# Reading the interface between a minibinder and a DUF995 protein

The target is a DUF995 domain-containing protein from the Rhizobium/Agrobacterium group.

Target sequence: MFKHSTFAPLIAVALFCLPAGAQAESFKSLTGQGYAVGPLAKNKAGIWGWTFMKSGTRYFCEMKVGVAYSGKEGMIGFTSSGRTISIDRGTYEANIGGPDASLPQYEDLKAGRLRASDVGSCRKQA

Starting 65-residue minibinder: MTKIYVRRTKYYFEVRGRFRDKDSGSERSIVFRFPPSYTQEQGLVVFLAFARRNGLDVDYEVVNE

Backbone model:
Amino acid sequence: MFKHSTFAPLIAVALFCLPAGAQAESFKSLTGQGYAVGPLAKNKAGIWGWTFMKSGTRYFCEMKVGVAYSGKEGMIGFTSSGRTISIDRGTYEANIGGPDASLPQYEDLKAGRLRASDVGSCRKQA
Amino acid sequence: MTKIYVRRTKYYFEVRGRFRDKDSGSERSIVFRFPPSYTQEQGLVVFLAFARRNGLDVDYEVVNE
Repeated sequence: MFKHSTFAPLIAVALFCLPAGAQAESFKSLTGQGYAVGPLAKNKAGIWGWTFMKSGTRYFCEMKVGVAYSGKEGMIGFTSSGRTISIDRGTYEANIGGPDASLPQYEDLKAGRLRASDVGSCRKQA
Repeated sequence: MTKIYVRRTKYYFEVRGRFRDKDSGSERSIVFRFPPSYTQEQGLVVFLAFARRNGLDVDYEVVNE
């Protein structure tokens, strides 16, 4: 059985003005909702980041870290081509005027032990 | 768009740029120097990481001197 509104010539013009934009979230929002953070990986576009996952819903959050300390004496750089390279820590520190306490550890980034400052845009995955 | 200037001398590889300080509106110059064996990729990764953490626009153009 069909349940119809009356035939009205004025019903037929519905413009879909709803944007189908990507749903953006923040690191704080996703962690506050209990999303679990996966290991550091590159997405299909070659961008470093992490999958955040809860109940089958997944976001990918891009890394916004350019350099990280590694262990006691090491440093890792993340190139624009999506590679990791070794950086001389002493040369970095000479250029910036000393040790940089704000840098994350690469080991923490790999494991998904993140701070809000490590994380850029988060986008829902299909 | 920020222009980032690179040049290589016998004694160092240099990366420099100018950016507008968002808080003061003043222009600041940043100059990093690396051992002459540094590649452009190595120097840029360090320079860009510092610049981004200080609020520079990530849109840039490299100018070889």

The site runs from a strand surface on the target (Val67, Gly77, Thr79, Arg83, Ile85) through its loop residues Ile87 and Asp88 to a helical patch (Thr91, Tyr92, Asn95, Ile96), with Asp100 and Ser102 in a loop beyond. The binder meets it with its first helix, its third strand and the loop between them.

All structures here are computed, and every verdict on binding rests on a predicted score for the interface, not on a measurement. Each candidate makes substitutions in the reference, the best binder up to that point.

## Phenylalanine 50 to histidine

Phe50, in the binder's helix, rests against target Ile96. What does a smaller, more polar ring do here?

The substitution is predicted to boost binding, and this candidate becomes the reference. His50 still rests on Ile96, so the contacts leave the gain unexplained. Histidine may simply suit a partly exposed position.

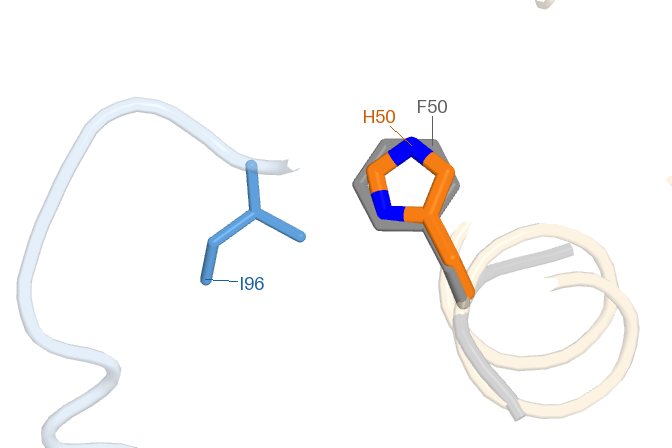
Phenylalanine 50 to histidine beside target Ile96, with the old side chain in gray, the new one in orange and target residues in blue. In every panel, a dashed line is a polar contact in that particular model; the discussion ignores those that don't recur across predictions.

## Glutamate 14 to threonine and valine 45 to threonine

The binder's Glu14 has no lasting target contact, while its helical Val45 covers target Gly77, Phe78, Thr79, Ile85 and Ile87. How do two threonines compare?

The pair is superior by the score, and both are carried forward. Thr45 keeps only Gly77 and Ile85, Thr14 stays off the interface, and binder Tyr38 gains packing against target Asp88. Threonine puts a hydroxyl on a valine-like shape, which may suit this partly polar surface, but neither substitution can claim the credit alone.

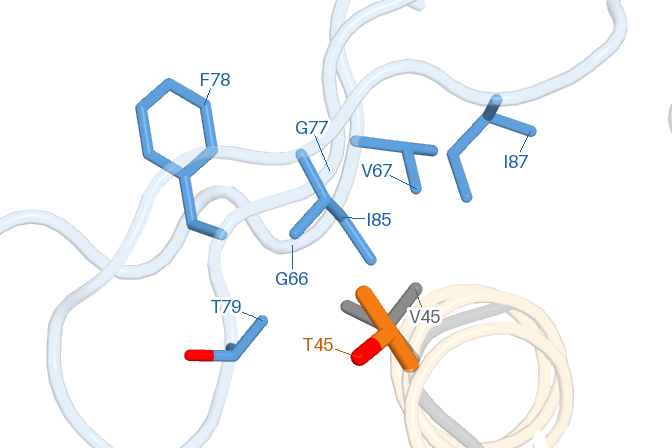
Valine 45 to threonine, with target Gly66, Val67, Gly77, Phe78, Thr79, Ile85 and Ile87.

## Phenylalanine 13 to leucine, serine 24 to threonine, valine 58 to threonine and glutamate 65 to glutamine

Binder Phe13 lies in the second strand and the others in loops, none in steady contact with the target. Does changing them matter?

Predicted binding is essentially unchanged, and the reference stays. The new residues also keep clear of the target, which probably explains the indifference.

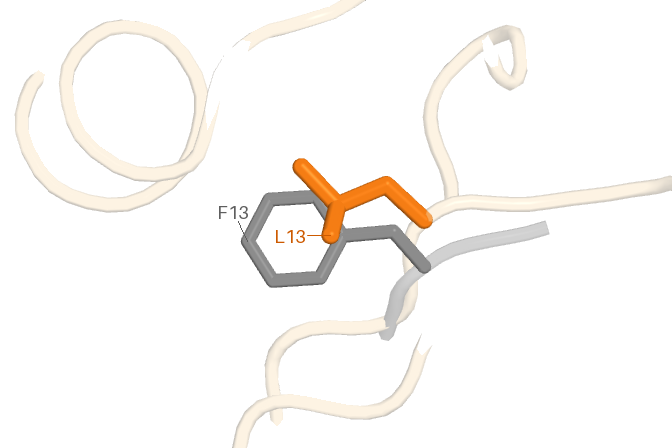
Phenylalanine 13 to leucine, with no target residue near enough to draw.

## Glutamate 41 to leucine and histidine 50 to lysine

In the binder's helix, Glu41 touches target Thr79 and forms a salt bridge with Arg83, while His50 meets Ile96. What follows when one loses a charge and the other acquires one?

The candidate is far inferior by the score and is dropped. No reliable bound arrangement emerges. Leucine cannot pair with arginine, and lysine brings charge toward a hydrophobic residue, so either or both could be responsible.

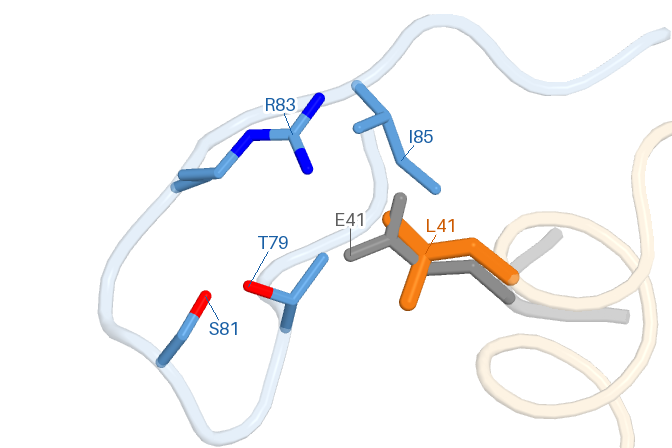
Glutamate 41 to leucine, with target Thr79, Ser81, Arg83 and Ile85.

## Phenylalanine 32 to histidine and valine 46 to threonine

Phe32, on the binder's third strand, lies against target Asn95 and Ile96, and helical Val46 against Ile87 and Tyr92. How do polar residues of similar shape fare?

The score barely moves, and the reference is retained. His32 keeps Asn95 and Thr46 keeps Tyr92, while both lose their isoleucine contacts. Preserving a flat ring and a small branched side chain may be enough.

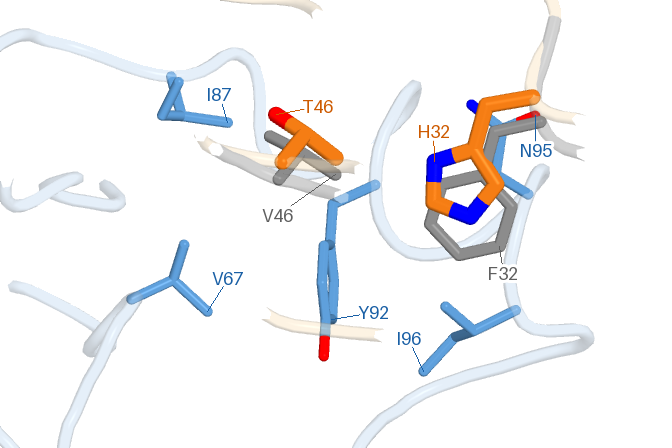
Valine 46 to threonine and phenylalanine 32 to histidine, with target Val67, Ile87, Tyr92, Asn95 and Ile96.

## Phenylalanine 32 to leucine

What if the binder's ring against target Asn95 and Ile96 becomes a branched hydrocarbon?

This is predicted to diminish binding sharply, so Phe32 stays. Leu32 reaches only Asn95, and target Thr91 now meets binder Pro35 instead of Phe34. Histidine also lost Ile96 without such a penalty, albeit alongside another substitution, which suggests that ring shape matters more than hydrophobicity.

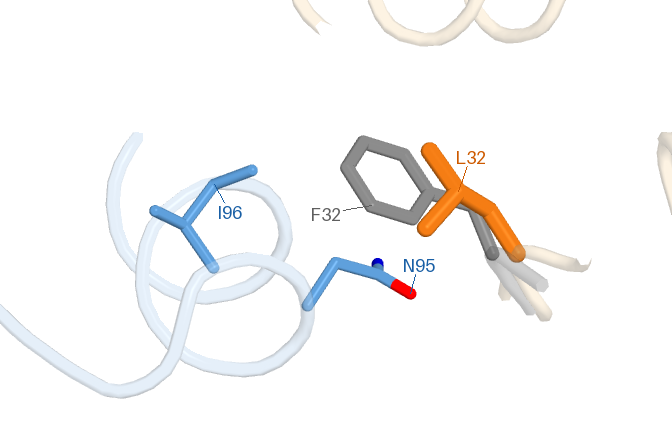
Phenylalanine 32 to leucine, with target Asn95 and Ile96.

## Phenylalanine 32 to tyrosine, glutamate 41 to aspartate, threonine 45 to valine and alanine 49 to proline

Binder Phe32 meets target Asn95 and Ile96, Glu41 meets Thr79 and Arg83, Thr45 meets Gly77 and Ile85, and Ala49 meets Gly66 and Val67. What is the combined effect?

The combination is inferior by the score and is set aside. Tyr32 and Asp41 preserve their predecessors' contacts, and Val45 adds target Val67, Thr79 and Ile87, but Pro49 loses its hold on the target. Proline lacks the backbone hydrogen a helix needs, making it a plausible, though unproven, cause.

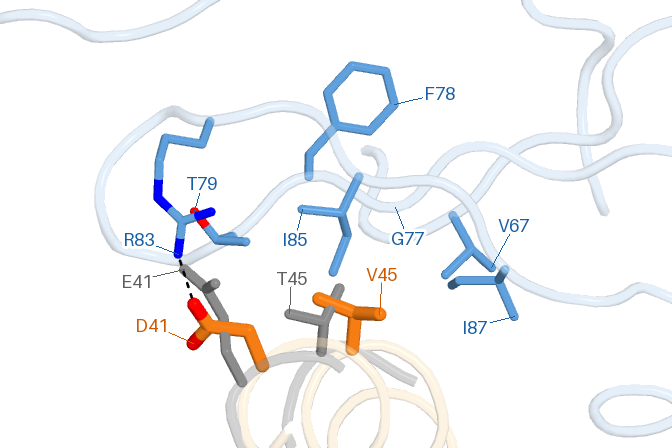
Threonine 45 to valine and glutamate 41 to aspartate, with target Val67, Gly77, Phe78, Thr79, Arg83, Ile85 and Ile87.

## Arginine 53 to phenylalanine

In the reference, the binder's helical Arg53 hydrogen-bonds to target Tyr92 and forms a salt bridge with Asp100. How does an aromatic ring compare?

Binding is predicted to diminish greatly, and arginine remains. Phe53 merely leans on target Ser102. A rigid, uncharged ring probably fits this polar loop poorly and offers nothing in place of the lost bonds.

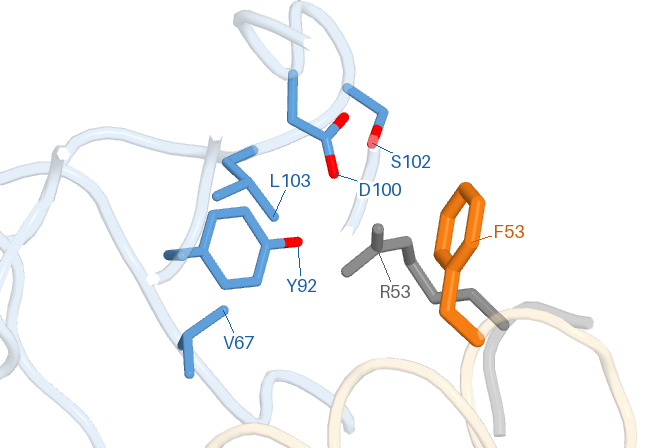
Arginine 53 to phenylalanine, with target Val67, Tyr92, Asp100, Ser102 and Leu103.

## Threonine 45 to glutamate and arginine 53 to methionine

Binder Thr45 sits on target Gly77 and Ile85, and Arg53 bonds to Tyr92 and Asp100. What happens with an acid at the first position and a flexible, neutral chain at the second?

The candidate scores about level with the reference, which stands. The binder shifts: Glu45 pairs with target Arg83 and touches Ile85, while Met53 meets Gly66 and Leu103. Binder Phe32 and His50 engage target Tyr92, but Tyr38 leaves Asp88 and Thr91. The new interactions seem to offset those lost.

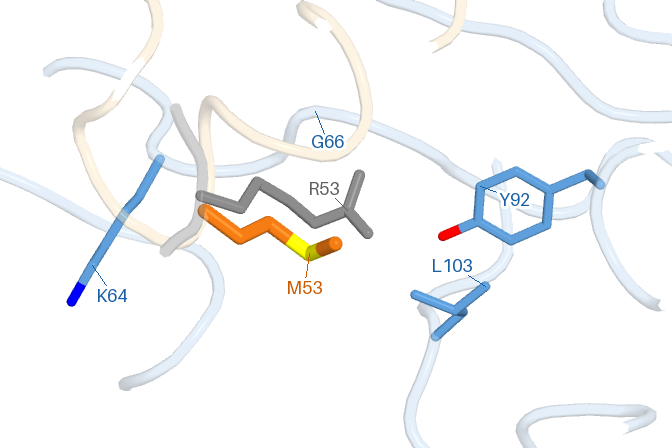
Arginine 53 to methionine, with the old binder overlaid on the new pose, near target Lys64, Gly66, Tyr92 and Leu103.

## Phenylalanine 32 to valine and arginine 53 to valine

Binder Phe32 covers target Asn95 and Ile96, while Arg53 reaches Tyr92 and Asp100. What do two short hydrophobic side chains do instead?

Together they are predicted to diminish binding, and neither is kept. The binder docks differently, with Val32 on target Ile85 and Val53 on Ser86, Ile87 and Asp88. Losing both ring and charge may leave too little to fix the original orientation.

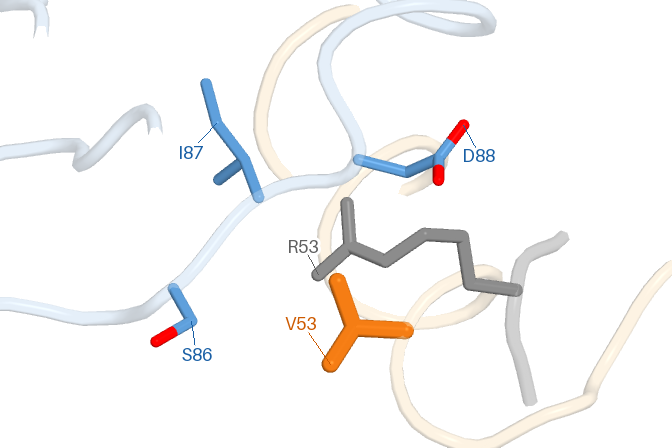
Arginine 53 to valine, with the old binder overlaid on the new pose, near target Ser86, Ile87 and Asp88.

## Glutamate 41 to alanine

Binder Glu41 contacts target Thr79 and pairs with Arg83. What does trimming it to a methyl group do?

By the score it makes little difference, and the reference holds. Yet the binder adopts another pose, with Ala41 only grazing target Asn95 and Ile96. The salt bridge may therefore help select the orientation without being essential to the score.

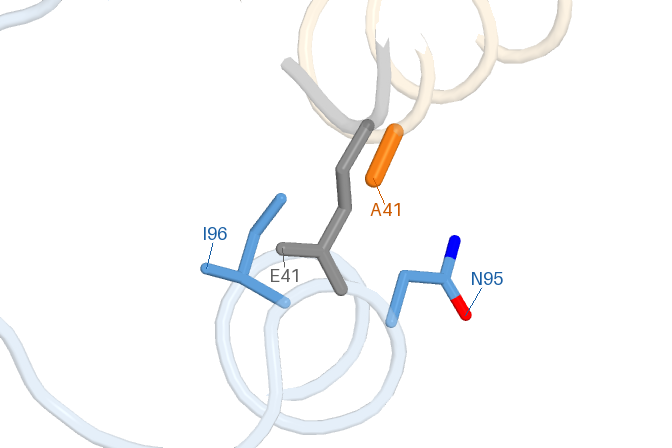
Glutamate 41 to alanine, with the old binder overlaid on the new pose, near target Asn95 and Ile96.

## Glycine 17 to alanine and valine 46 to alanine

Gly17, in the binder's second strand, has no steady target contact, whereas Val46 presses on target Ile87 and Tyr92. How does alanine fare at both?

This pair is predicted to boost binding and enters the reference. Ala46 retains Tyr92, which binder Phe32 now also reaches, while binder Gln42 loses Ile87. Ala17 stays away from the target. Alanine favors helices and may give Tyr92 room, but restricting the backbone at position 17 could also contribute.

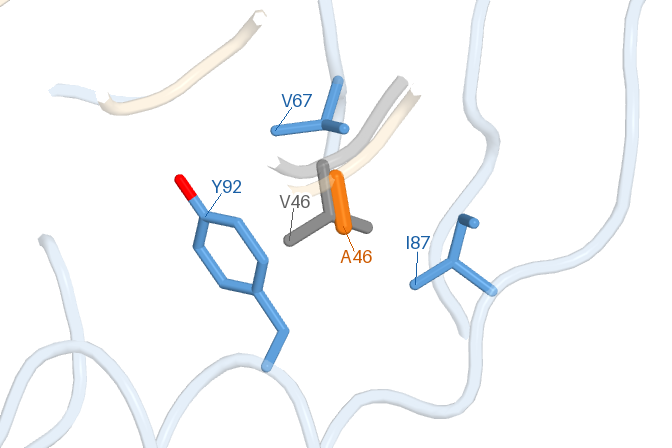
Valine 46 to alanine, with target Val67, Ile87 and Tyr92.

## Tyrosine 11 to glutamate, tyrosine 12 to glutamate, valine 15 to alanine and valine 58 to threonine

These binder residues lie in the second strand and in loops, and none touches the target consistently. What comes of making them smaller or more polar?

The result is superior by the score, and all four substitutions pass into the reference. None makes steady contact, though binder Gln42 regains target Ile87 and Phe34 loosens from Thr91. The contacts offer no clear explanation, and an indirect effect through the binder's fold or charge is possible.

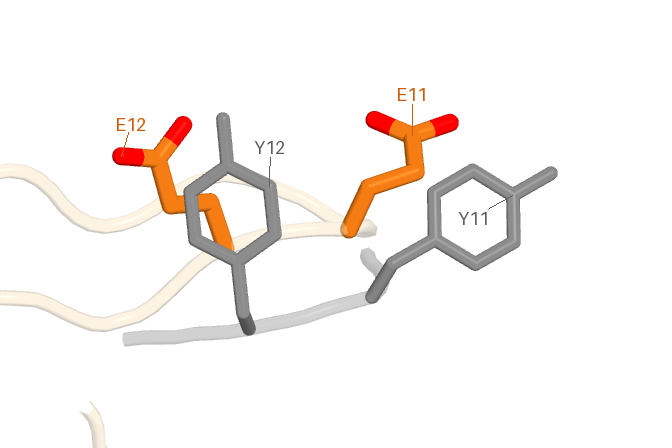
Tyrosine 11 to glutamate and tyrosine 12 to glutamate, with no target residue near enough to draw.

## Phenylalanine 34 to asparagine and histidine 50 to tyrosine

Phe34, on the binder's third strand, now only brushes target Thr91 and Asn95, and His50 rests on Ile96. What do an amide and a larger ring bring?

Predicted binding stays much the same, so neither is adopted. Asn34 contacts Thr91 and hydrogen-bonds to Asn95, while Tyr50 spans target Tyr92 and Ile96. The added contacts may only repay the cost of shielding polar groups from water.

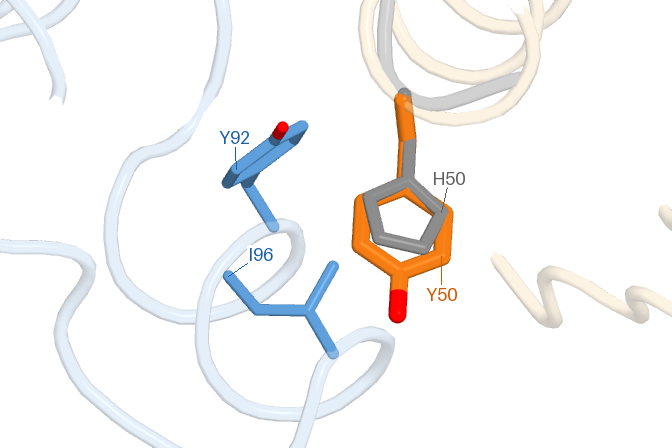
Histidine 50 to tyrosine, with target Tyr92 and Ile96.

## Arginine 53 to lysine

Binder Arg53 now pairs with target Asp100, hydrogen-bonds to Ser102 and touches Leu103. Does the kind of positive side chain matter?

The two are about equal by the score, and arginine stays. Lys53 gives up Leu103 but keeps both polar interactions, suggesting that a long, flexible cation suffices.

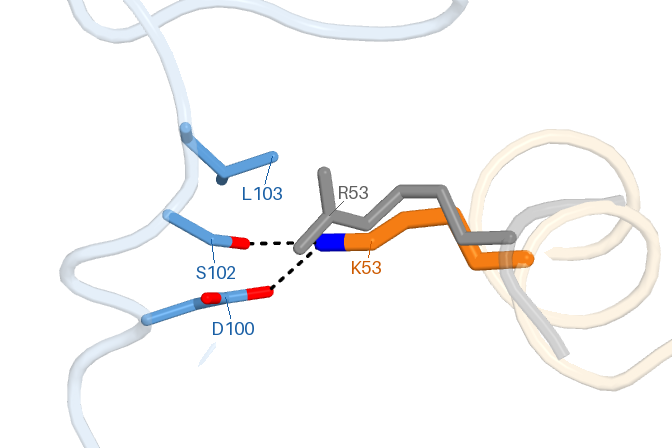
Arginine 53 to lysine, with target Asp100, Ser102 and Leu103.

## Valine 31 to isoleucine, glutamine 42 to asparagine, threonine 45 to glycine and histidine 50 to asparagine

Binder Val31 skims target Asn95, and Gln42 lies on Ile85 and Ile87 while hydrogen-bonding to the Ser86 backbone. Thr45 meets target Gly77 and Ile85, and His50 meets Ile96. What happens when the strand residue grows and the three helix residues shrink?

The set is predicted to diminish binding substantially and is discarded. Ile31 still skims Asn95, Asn42 and Gly45 scarcely reach the target, and Asn50 trades Ile96 for packing and a hydrogen bond with Tyr92. Binder Phe34 regains target Thr91, but Glu41 and Ala46 lose their packing. Shorter side chains and a helix-weakening glycine probably loosen the interface, though the blame cannot be divided.

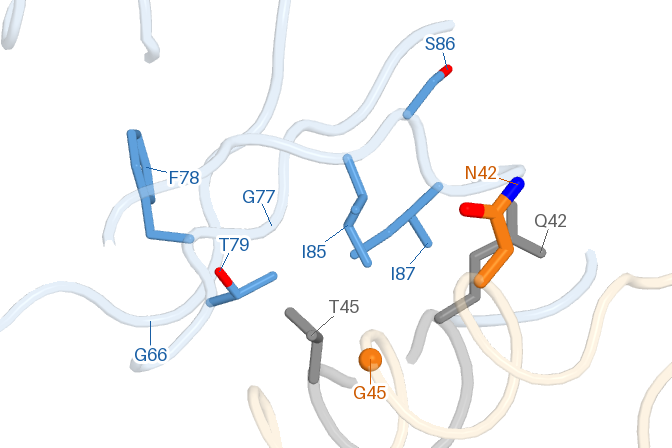
Threonine 45 to glycine and glutamine 42 to asparagine, with target Gly66, Gly77, Phe78, Thr79, Ile85, Ser86 and Ile87.

## The resulting binder and what the target favors

The best design overall is the candidate that introduces Glu11, Glu12, Ala15 and Thr58, inheriting Thr14, Ala17, Thr45, Ala46 and His50. It is far superior to the start by the score, and its interface is predicted with confidence.

Final sequence: MTKIYVRRTKEEFTARARFRDKDSGSERSIVFRFPPSYTQEQGLTAFLAHARRNGLDTDYEVVNE

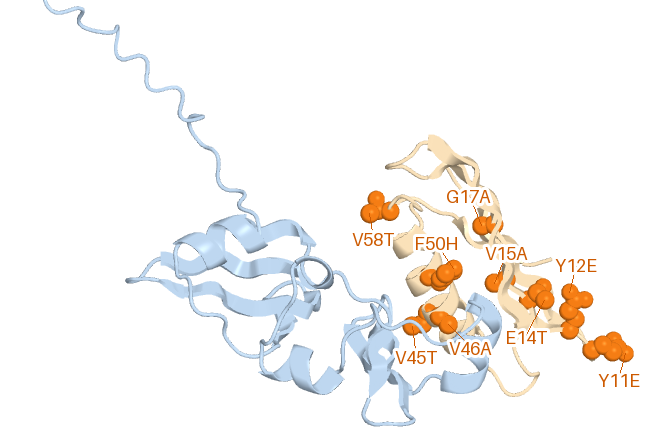
The whole final complex, with the target in pale blue, the binder in pale orange and side chains that differ from the start as orange spheres.

The predictions favor a binder helix with small residues in the middle of its contact face: Thr45 over target Gly77 and Ile85, Ala46 against Tyr92, and Ala49 against Gly66 and Val67. Longer polar side chains flank them. Binder Gln42 reaches the target's Ser86 backbone, Glu41 pairs with Arg83 and appears to set the pose, and arginine or lysine at position 53 meets Asp100 and Ser102.

Against the target's helical patch, the predictions favor rings: Phe32 on Tyr92, Asn95 and Ile96, and His50 on Ile96. Binder Tyr38 at target Asp88 and Thr91, and the backbone hydrogen bond between binder Arg33 and target Asn95, complete the interface, although neither binder residue is varied.

The clearest things to avoid are leucine at binder position 32 and phenylalanine at 53. Proline at 49, valines at 32 and 53, Leu41 with Lys50, and shortening positions 42, 45 and 50 together are also suspect, but appear only in combinations. Extra contacts do not reliably improve the score, and residues away from the interface can still influence it.